Interviewer: How does a small protein hold a surface that is greasy in one patch and charged in the next? This site pairs an exposed strand, whose backbone is open to partners, with a helix rich in acidic side chains. A binder has to satisfy both at once. The target is a lactoylglutathione lyase-like protein from a Deltaproteobacteria bacterium, and the binder is a minibinder of 65 residues.
Target sequence: MGQALGGKVRLPPLAQVGMVVKDIDKVTEFYSATLGIGPWEIREGESEAKARGNTYRYKTKTAFAQLGPITLELFQIVEGRSPVHAEFLEKKGEGVHHLGFYVSEEEKEQMIAVLSDIGVGVAQSAKVNGRGSNAFIDTENVGGLFFELIARRKE
Starting binder sequence: MTITEFLMEEKNIYTLIYWYSNYDDDGLRSVRLRHKKTGDRLIVYYDKDNEIVKIEELKPLFKLR

Designer: Structures and binding outcomes here are all computed from modelled interfaces; none has been measured. In the starting model, binder residues 16 to 21 run along the target's P39 to E44, with backbone hydrogen bonds to W40 and I42. Binder R34 and R41 form salt bridges with the target's E29, on the helix, and the binder's tail, L61 to L64, lies against that same helix. This design is the first reference.

Interviewer: Take a mutant with W19→F + F62→V. What do the old side chains touch?

Designer: W19 packs against the target's P39, W40 and E41, and F62 against its E29 and F30. The mutant ranks about level with the reference, which stays. F19 keeps the backbone hydrogen bonds and its packing on W40 and E41, but loses P39. V62 still reaches E29 and F30, and adds K26. Small losses and gains may be offsetting each other.

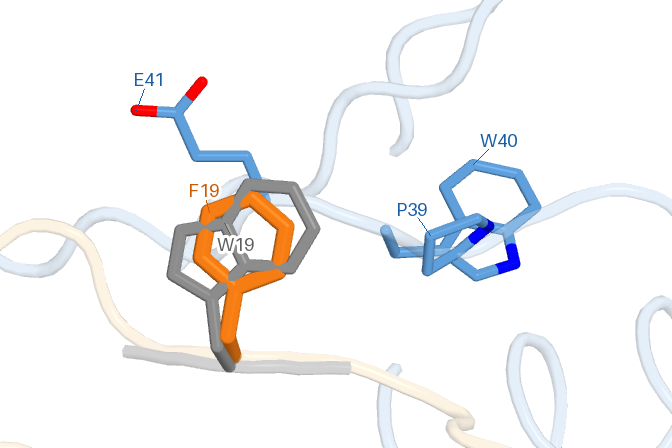
Close-up of W19→F, with the old side chain in gray, the new one in orange and the target's P39, W40 and E41 in blue. Only one of the repeated predictions is pictured each time, with dashes for its possible hydrogen bonds; the text counts only contacts that most of the models share.

Interviewer: And I17→V + W19→F, with F62 left alone?

Designer: I17 packs on the target's T28 and E29 and pairs through its backbone with W40; W19 is as before. This mutant is predicted to bind more tightly, so it becomes the reference. V17 keeps those contacts and adds S32, while F19 retains all of W19's. Binder R34 also gains a hydrogen bond to S32. Perhaps the slimmer side chains fit more easily, but the pair can't be separated.

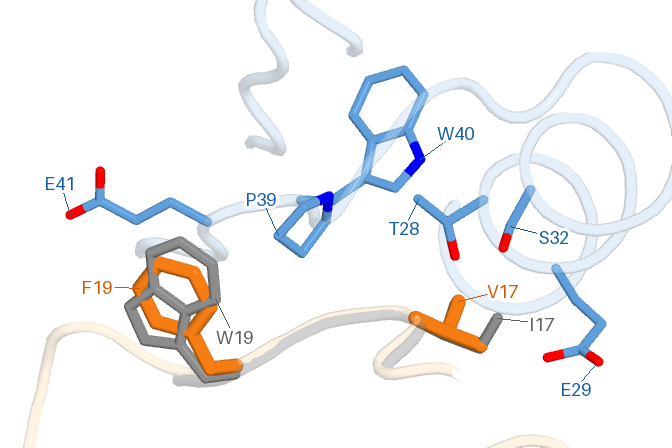
Close-up of I17→V and W19→F beside the target's T28, E29, S32, P39, W40 and E41.

Interviewer: Next, K37→E + F62→I. Does K37 touch anything?

Designer: Nothing steady on the target; F62 packs on E29 and F30. The mutant is expected to be a weaker binder, and the reference holds. E37 is equally idle. I62 keeps both contacts and adds a backbone hydrogen bond to E29, while binder R41 stops packing there. The contacts alone don't settle the cause.

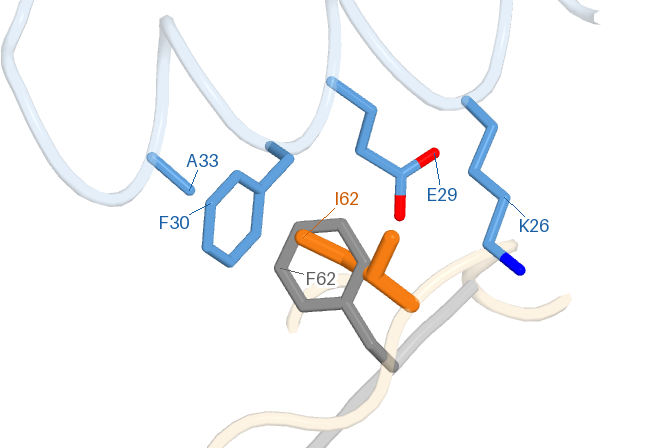
Close-up of F62→I with the target's K26, E29, F30 and A33.

Interviewer: What if the same F62→I comes with D26→Q, on the binder's loop?

Designer: D26 has no steady contact either, and F62 has the two just described. Affinity is expected to fall sharply, so the reference is unchanged. Q26 makes no contact, and I62 still packs on E29 and F30. Elsewhere, R41 loses E29 and L64 loses the target's T34. A weakened grip on the helix is a plausible reason, though neither mutation can be blamed alone.

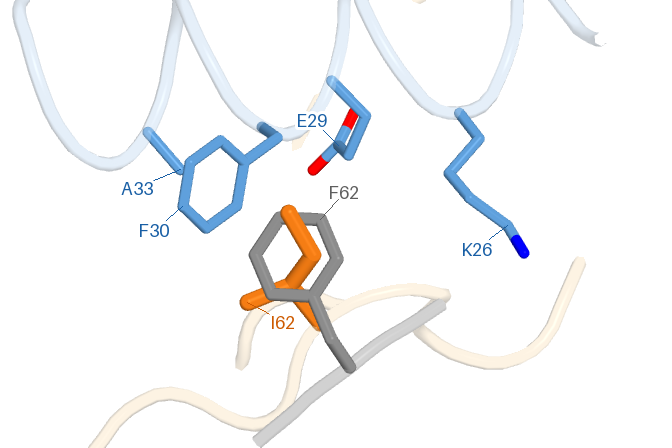
Close-up of F62→I, showing the target's K26, E29, F30 and A33.

Interviewer: Now S21→Y + F62→V. What is S21 doing?

Designer: Its side chain hydrogen-bonds to the target's E41 and to the backbone of I42, and its own backbone pairs with I42. F62 again covers E29 and F30. The mutant ranks far lower and isn't carried forward. Y21 keeps backbone bonds, to I42 and E44, but loses E41. V62 touches K26, E29 and F30, yet binder V17 and F19 both lose packing. Tyrosine's bulk may disturb the strand, though V62 could contribute.

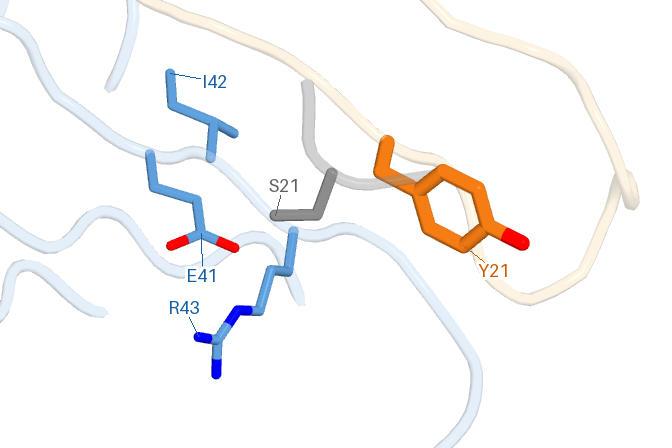
Close-up of S21→Y near the target's E41, I42 and R43.

Interviewer: How about F19→N + R32→Y?

Designer: F19 packs on the target's P39, W40 and E41, and R32 forms a salt bridge with D25. This mutant is predicted to bind much more weakly; the reference stays. N19 retains only the backbone bonds to W40 and I42. Y32 finds E29 but gives up D25. The likely cost is a hydrophobic ring and a positive charge, in shares we can't assign.

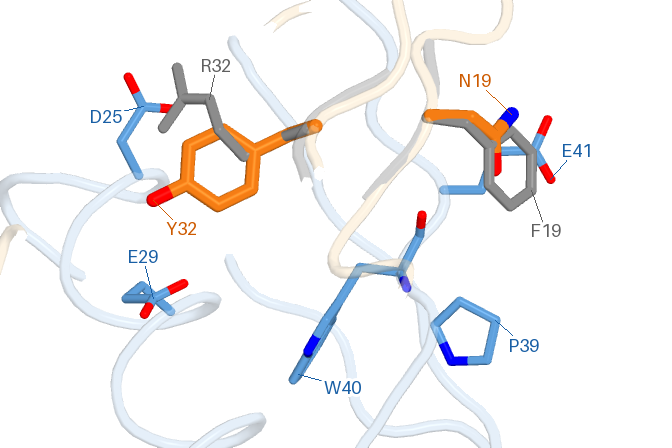
Close-up of F19→N and R32→Y with the target's D25, E29, P39, W40 and E41.

Interviewer: Let's isolate one, then: F62→I by itself.

Designer: F62 packs on the target's E29 and F30. Even alone, the mutation is expected to reduce affinity by a wide margin, and the reference keeps its F62. I62 holds on to F30 only, and L64 loses T34. Isoleucine has no aromatic ring, which may be what this spot misses.

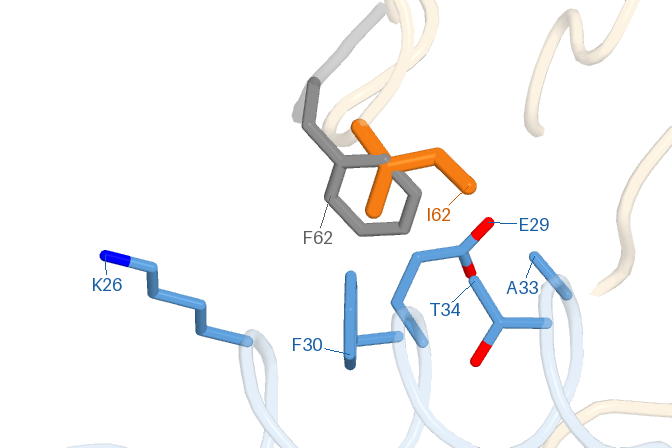
Close-up of F62→I and the target's K26, E29, F30, A33 and T34.

Interviewer: And S21→A alone, which strips off the hydroxyl?

Designer: That hydroxyl bonds to the target's E41 and to the backbone of I42. Predicted affinity barely moves, so the reference stays as it is. A21 still packs on E41 and keeps its backbone pairing with I42. The side chain's hydrogen bonds therefore seem to add little in this model.

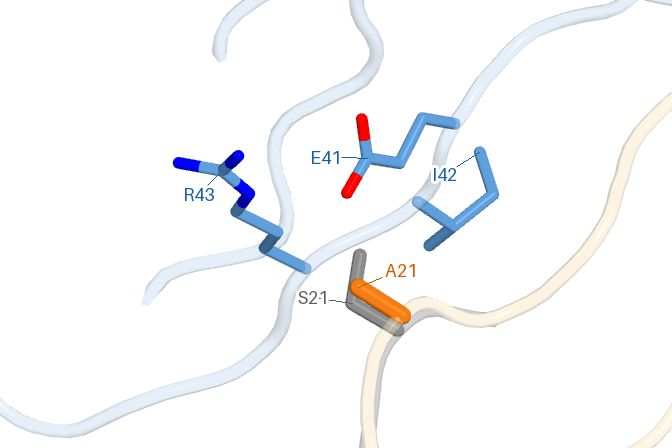
Close-up of S21→A with the target's E41, I42 and R43.

Interviewer: Consider Y18→W + F62→L.

Designer: Y18 hydrogen-bonds to the target's D25 and packs on D25, W40 and I42; F62 sits on E29 and F30. The mutant ranks far below the reference and is dropped. Neither W18 nor L62 is placed with any certainty in the model, so there are no reliable contacts to explain the fall.

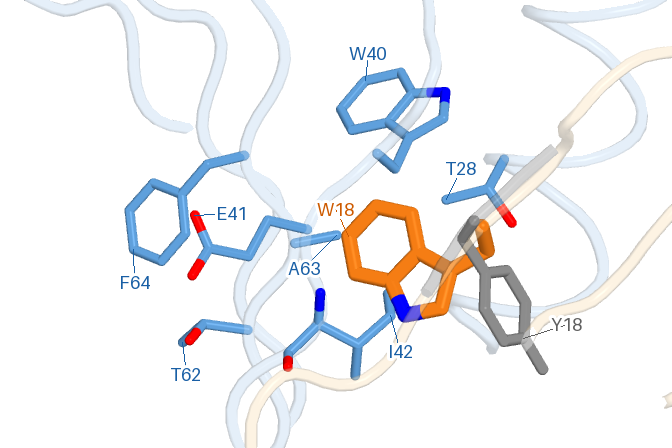
Close-up of Y18→W, laid onto the earlier design's pose, with the target's T28, W40, E41, I42, T62, A63 and F64.

Interviewer: What about two polar swaps, F19→K + L64→D?

Designer: F19 covers the target's P39, W40 and E41, and L64 packs on T34. Together they are expected to make a weaker binder, so the reference remains. K19 keeps the backbone bonds to W40 and I42 but no packing, and D64 touches nothing steadily. Binder N22 gains E44, while V17 loses T28. Charged groups probably replace greasy contact poorly here, though the two effects are entangled.

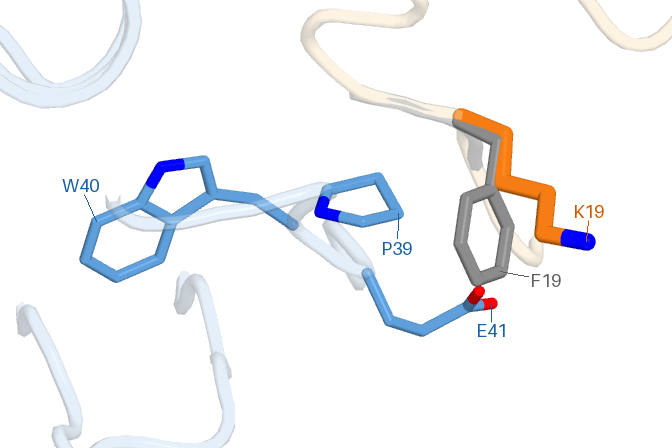
Close-up of F19→K beside the target's P39, W40 and E41.

Interviewer: Y18→A seems drastic: a whole ring disappears.

Designer: Yes, and with it a hydrogen bond to the target's D25 and the packing on D25. Yet this mutant is predicted to bind far more tightly, and it becomes the reference. A18 still packs on W40 and I42, as Y18 did. Binder Y20 now bonds to D25, R32 to D25's backbone, and N22 packs on E44; in exchange, Y20 gives up E44 and K61, and V17 gives up T28. The smaller side chain may leave its neighbors room to settle.

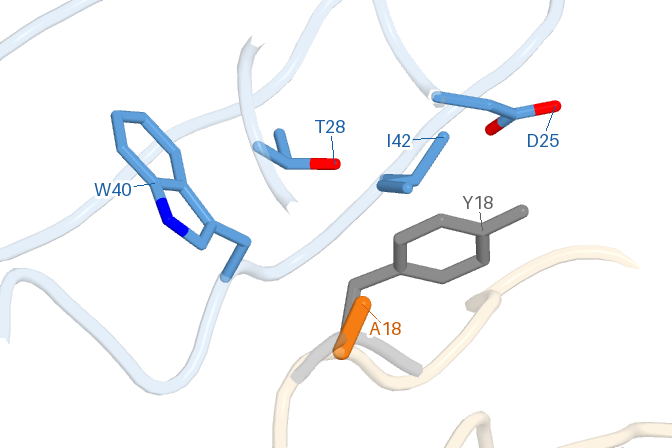
Close-up of Y18→A with the target's D25, T28, W40 and I42.

Interviewer: With A18 in place, try F19→E + R34→I.

Designer: F19 packs on the target's W40 and E41. R34 has a salt bridge with E29, a hydrogen bond to S32, and packing on S32 and A33. The mutant is expected to be a far weaker binder, and the reference stands. E19 keeps its backbone bonds alone; I34 merely packs on E29. The binder becomes more negative against an acidic surface, a likely handicap, but the mutations aren't separated.

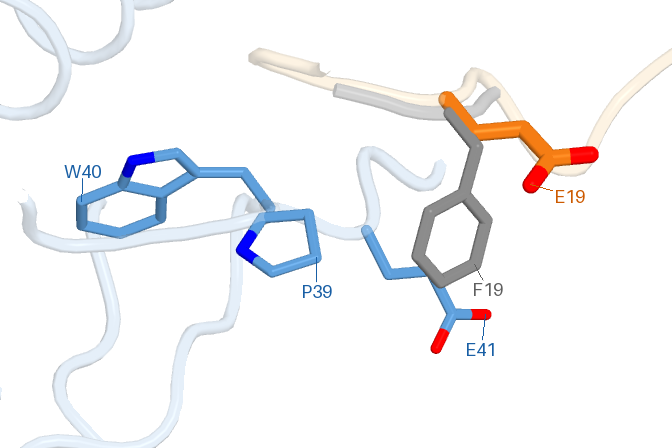
Close-up of F19→E near the target's P39, W40 and E41.

Interviewer: Does F62→Y, which keeps the ring, behave differently?

Designer: F62 now packs on the target's K26, E29 and F30. The tyrosine mutant ranks lower, so phenylalanine stays in the reference. Y62 holds E29 and F30 and swaps K26 for A33, while L64 loses T34. The added hydroxyl, being polar, may suit this greasy contact less well.

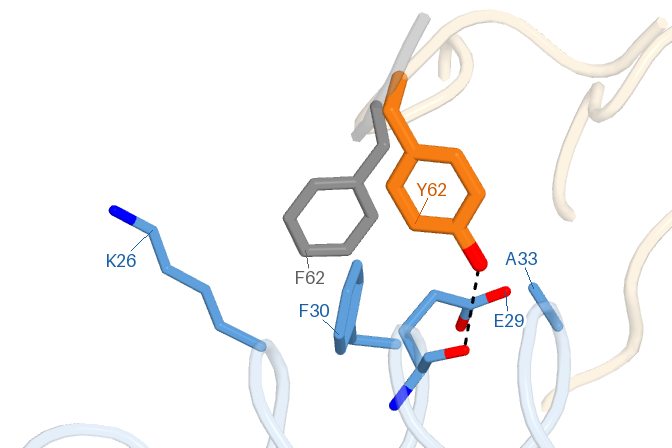
Close-up of F62→Y with the target's K26, E29, F30 and A33.

Interviewer: R41→H, then. Both can carry positive charge.

Designer: R41 packs on the target's E29. Predicted affinity drops steeply, and the reference is retained. H41 still packs on E29, but binder R32 and R34 both lose their salt bridges to it. Histidine is smaller and less dependably charged than arginine, which may matter beside a glutamate.

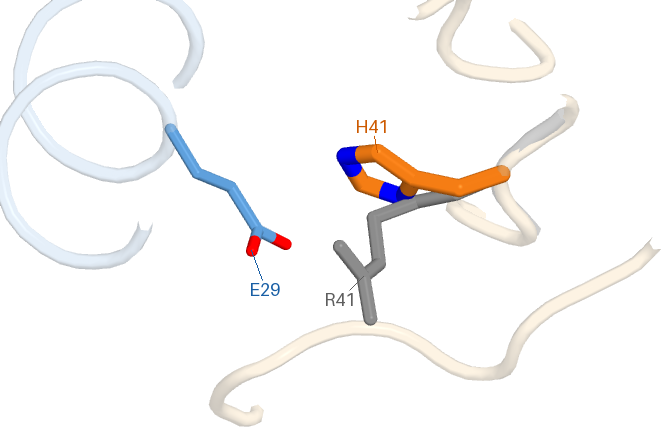
Close-up of R41→H and the target's E29.

Interviewer: And L16→A + R34→P?

Designer: L16 packs on the target's P39, while R34 engages E29, S32 and A33. This one is predicted to bind much more weakly, leaving the reference in place. The model places neither new residue confidently, so the contacts can't say why. Proline does lack the charge that met E29.

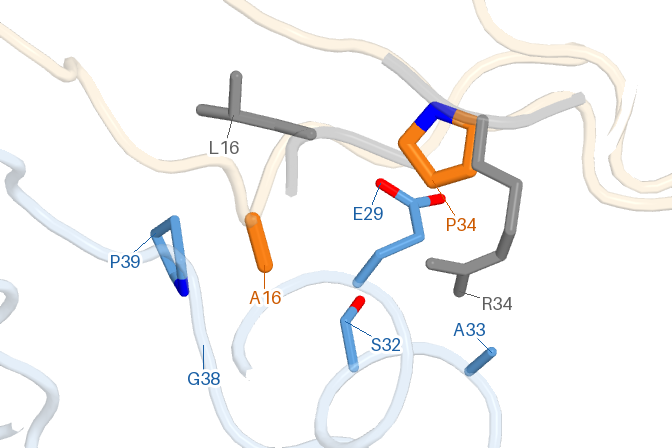
Close-up of R34→P and L16→A, laid onto the earlier design's pose, with the target's E29, S32, A33, G38 and P39.

Interviewer: Y45→F + F62→V: is Y45 at the interface?

Designer: It has no steady target contact; F62 packs on K26, E29 and F30. The mutant is expected to have reduced affinity and doesn't replace the reference. F45 stays uninvolved, V62 touches only K26, and L64 loses T34, though R41 gains a salt bridge with E29. Valine's smaller surface is a reasonable suspect, not a proven one.

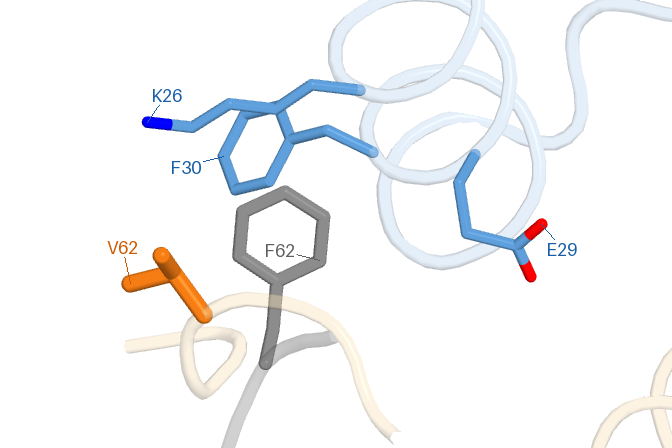
Close-up of F62→V with the target's K26, E29 and F30.

Interviewer: What does V17→N do, on its own?

Designer: V17 packs on the target's E29 and S32 and pairs with W40 through its backbone. The mutant ranks below the reference, so valine stays. N17 actually gains hydrogen bonds to E29 and S32 and keeps the pairing, but R32 loses its contacts with D25 other than the salt bridge. New polar bonds apparently don't repay the lost hydrophobic side chain.

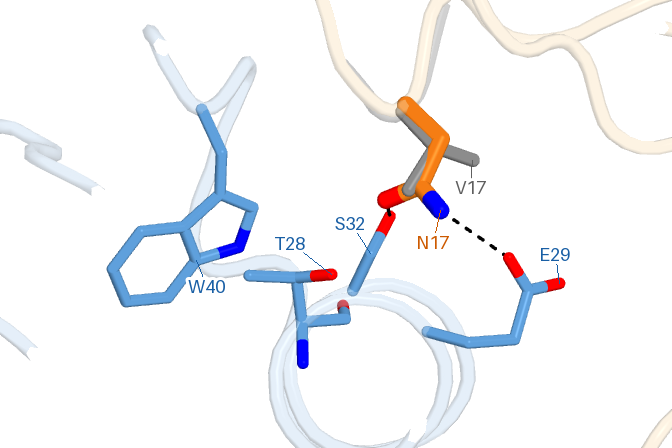
Close-up of V17→N beside the target's T28, E29, S32 and W40.

Interviewer: And R32→L, also alone?

Designer: R32 forms salt bridges with the target's D25 and E29, and hydrogen bonds to T28 and D25's backbone. Leucine is predicted to bind more weakly, and the reference keeps its arginine. L32 only packs on E29. Binder Y20 loses D25 and R34 loses its salt bridge, though R41 gains one. An uncharged side chain can't pair with those acids, which probably explains the drop.

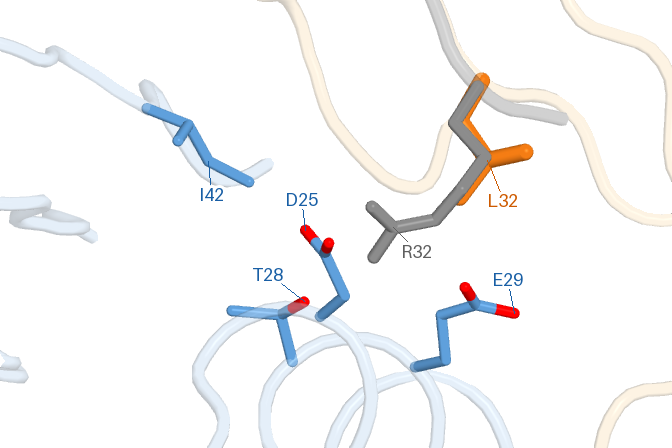
Close-up of R32→L with the target's D25, T28, E29 and I42.

Interviewer: Which design comes out on top overall?

Designer: The one with I17→V + Y18→A + W19→F, which is predicted to bind far more tightly than the starting design.
Best binder sequence: MTITEFLMEEKNIYTLVAFYSNYDDDGLRSVRLRHKKTGDRLIVYYDKDNEIVKIEELKPLFKLR

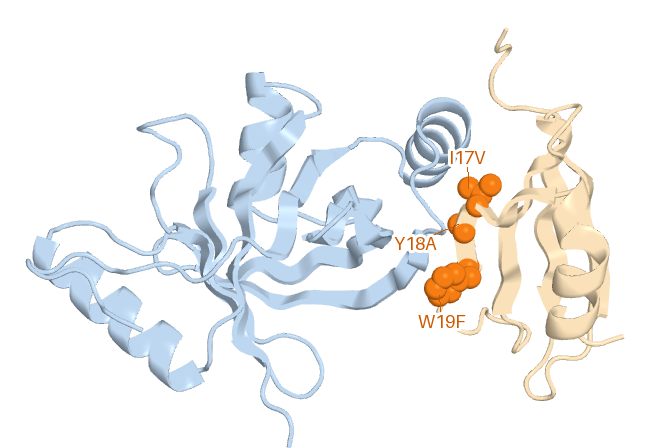
The whole complex, with the target in pale blue, the binder in pale orange and the side chains changed from the start as orange spheres.

Interviewer: So what does this target want from a binder?

Designer: The predictions favor a strand pairing with the target's W40 and I42, carrying modest hydrophobic side chains. Valine at 17 ranks above asparagine, and alanine at 18 ranks clearly above tyrosine. At 19, phenylalanine looks suitable; asparagine, lysine and glutamate all appear in mutants that rank lower, but always with a second mutation. At 21, serine and alanine rank about equally, and tyrosine is doubtful.

Facing the target's D25 and E29, the predictions favor keeping arginine at 32 and 41, where single mutations support it. Arginine at 34 is probably worth keeping too, though its replacements were never tested alone. At 62, phenylalanine is favored over isoleucine and tyrosine; valine and leucine are less clear, since they only come in pairs. L16 and L64 touch P39 and T34, but their own value isn't isolated.

What to avoid, then, is losing positive charge near the acidic helix, trading greasy contacts for polar ones, and assuming that a bigger side chain or an extra hydrogen bond will raise the predicted affinity.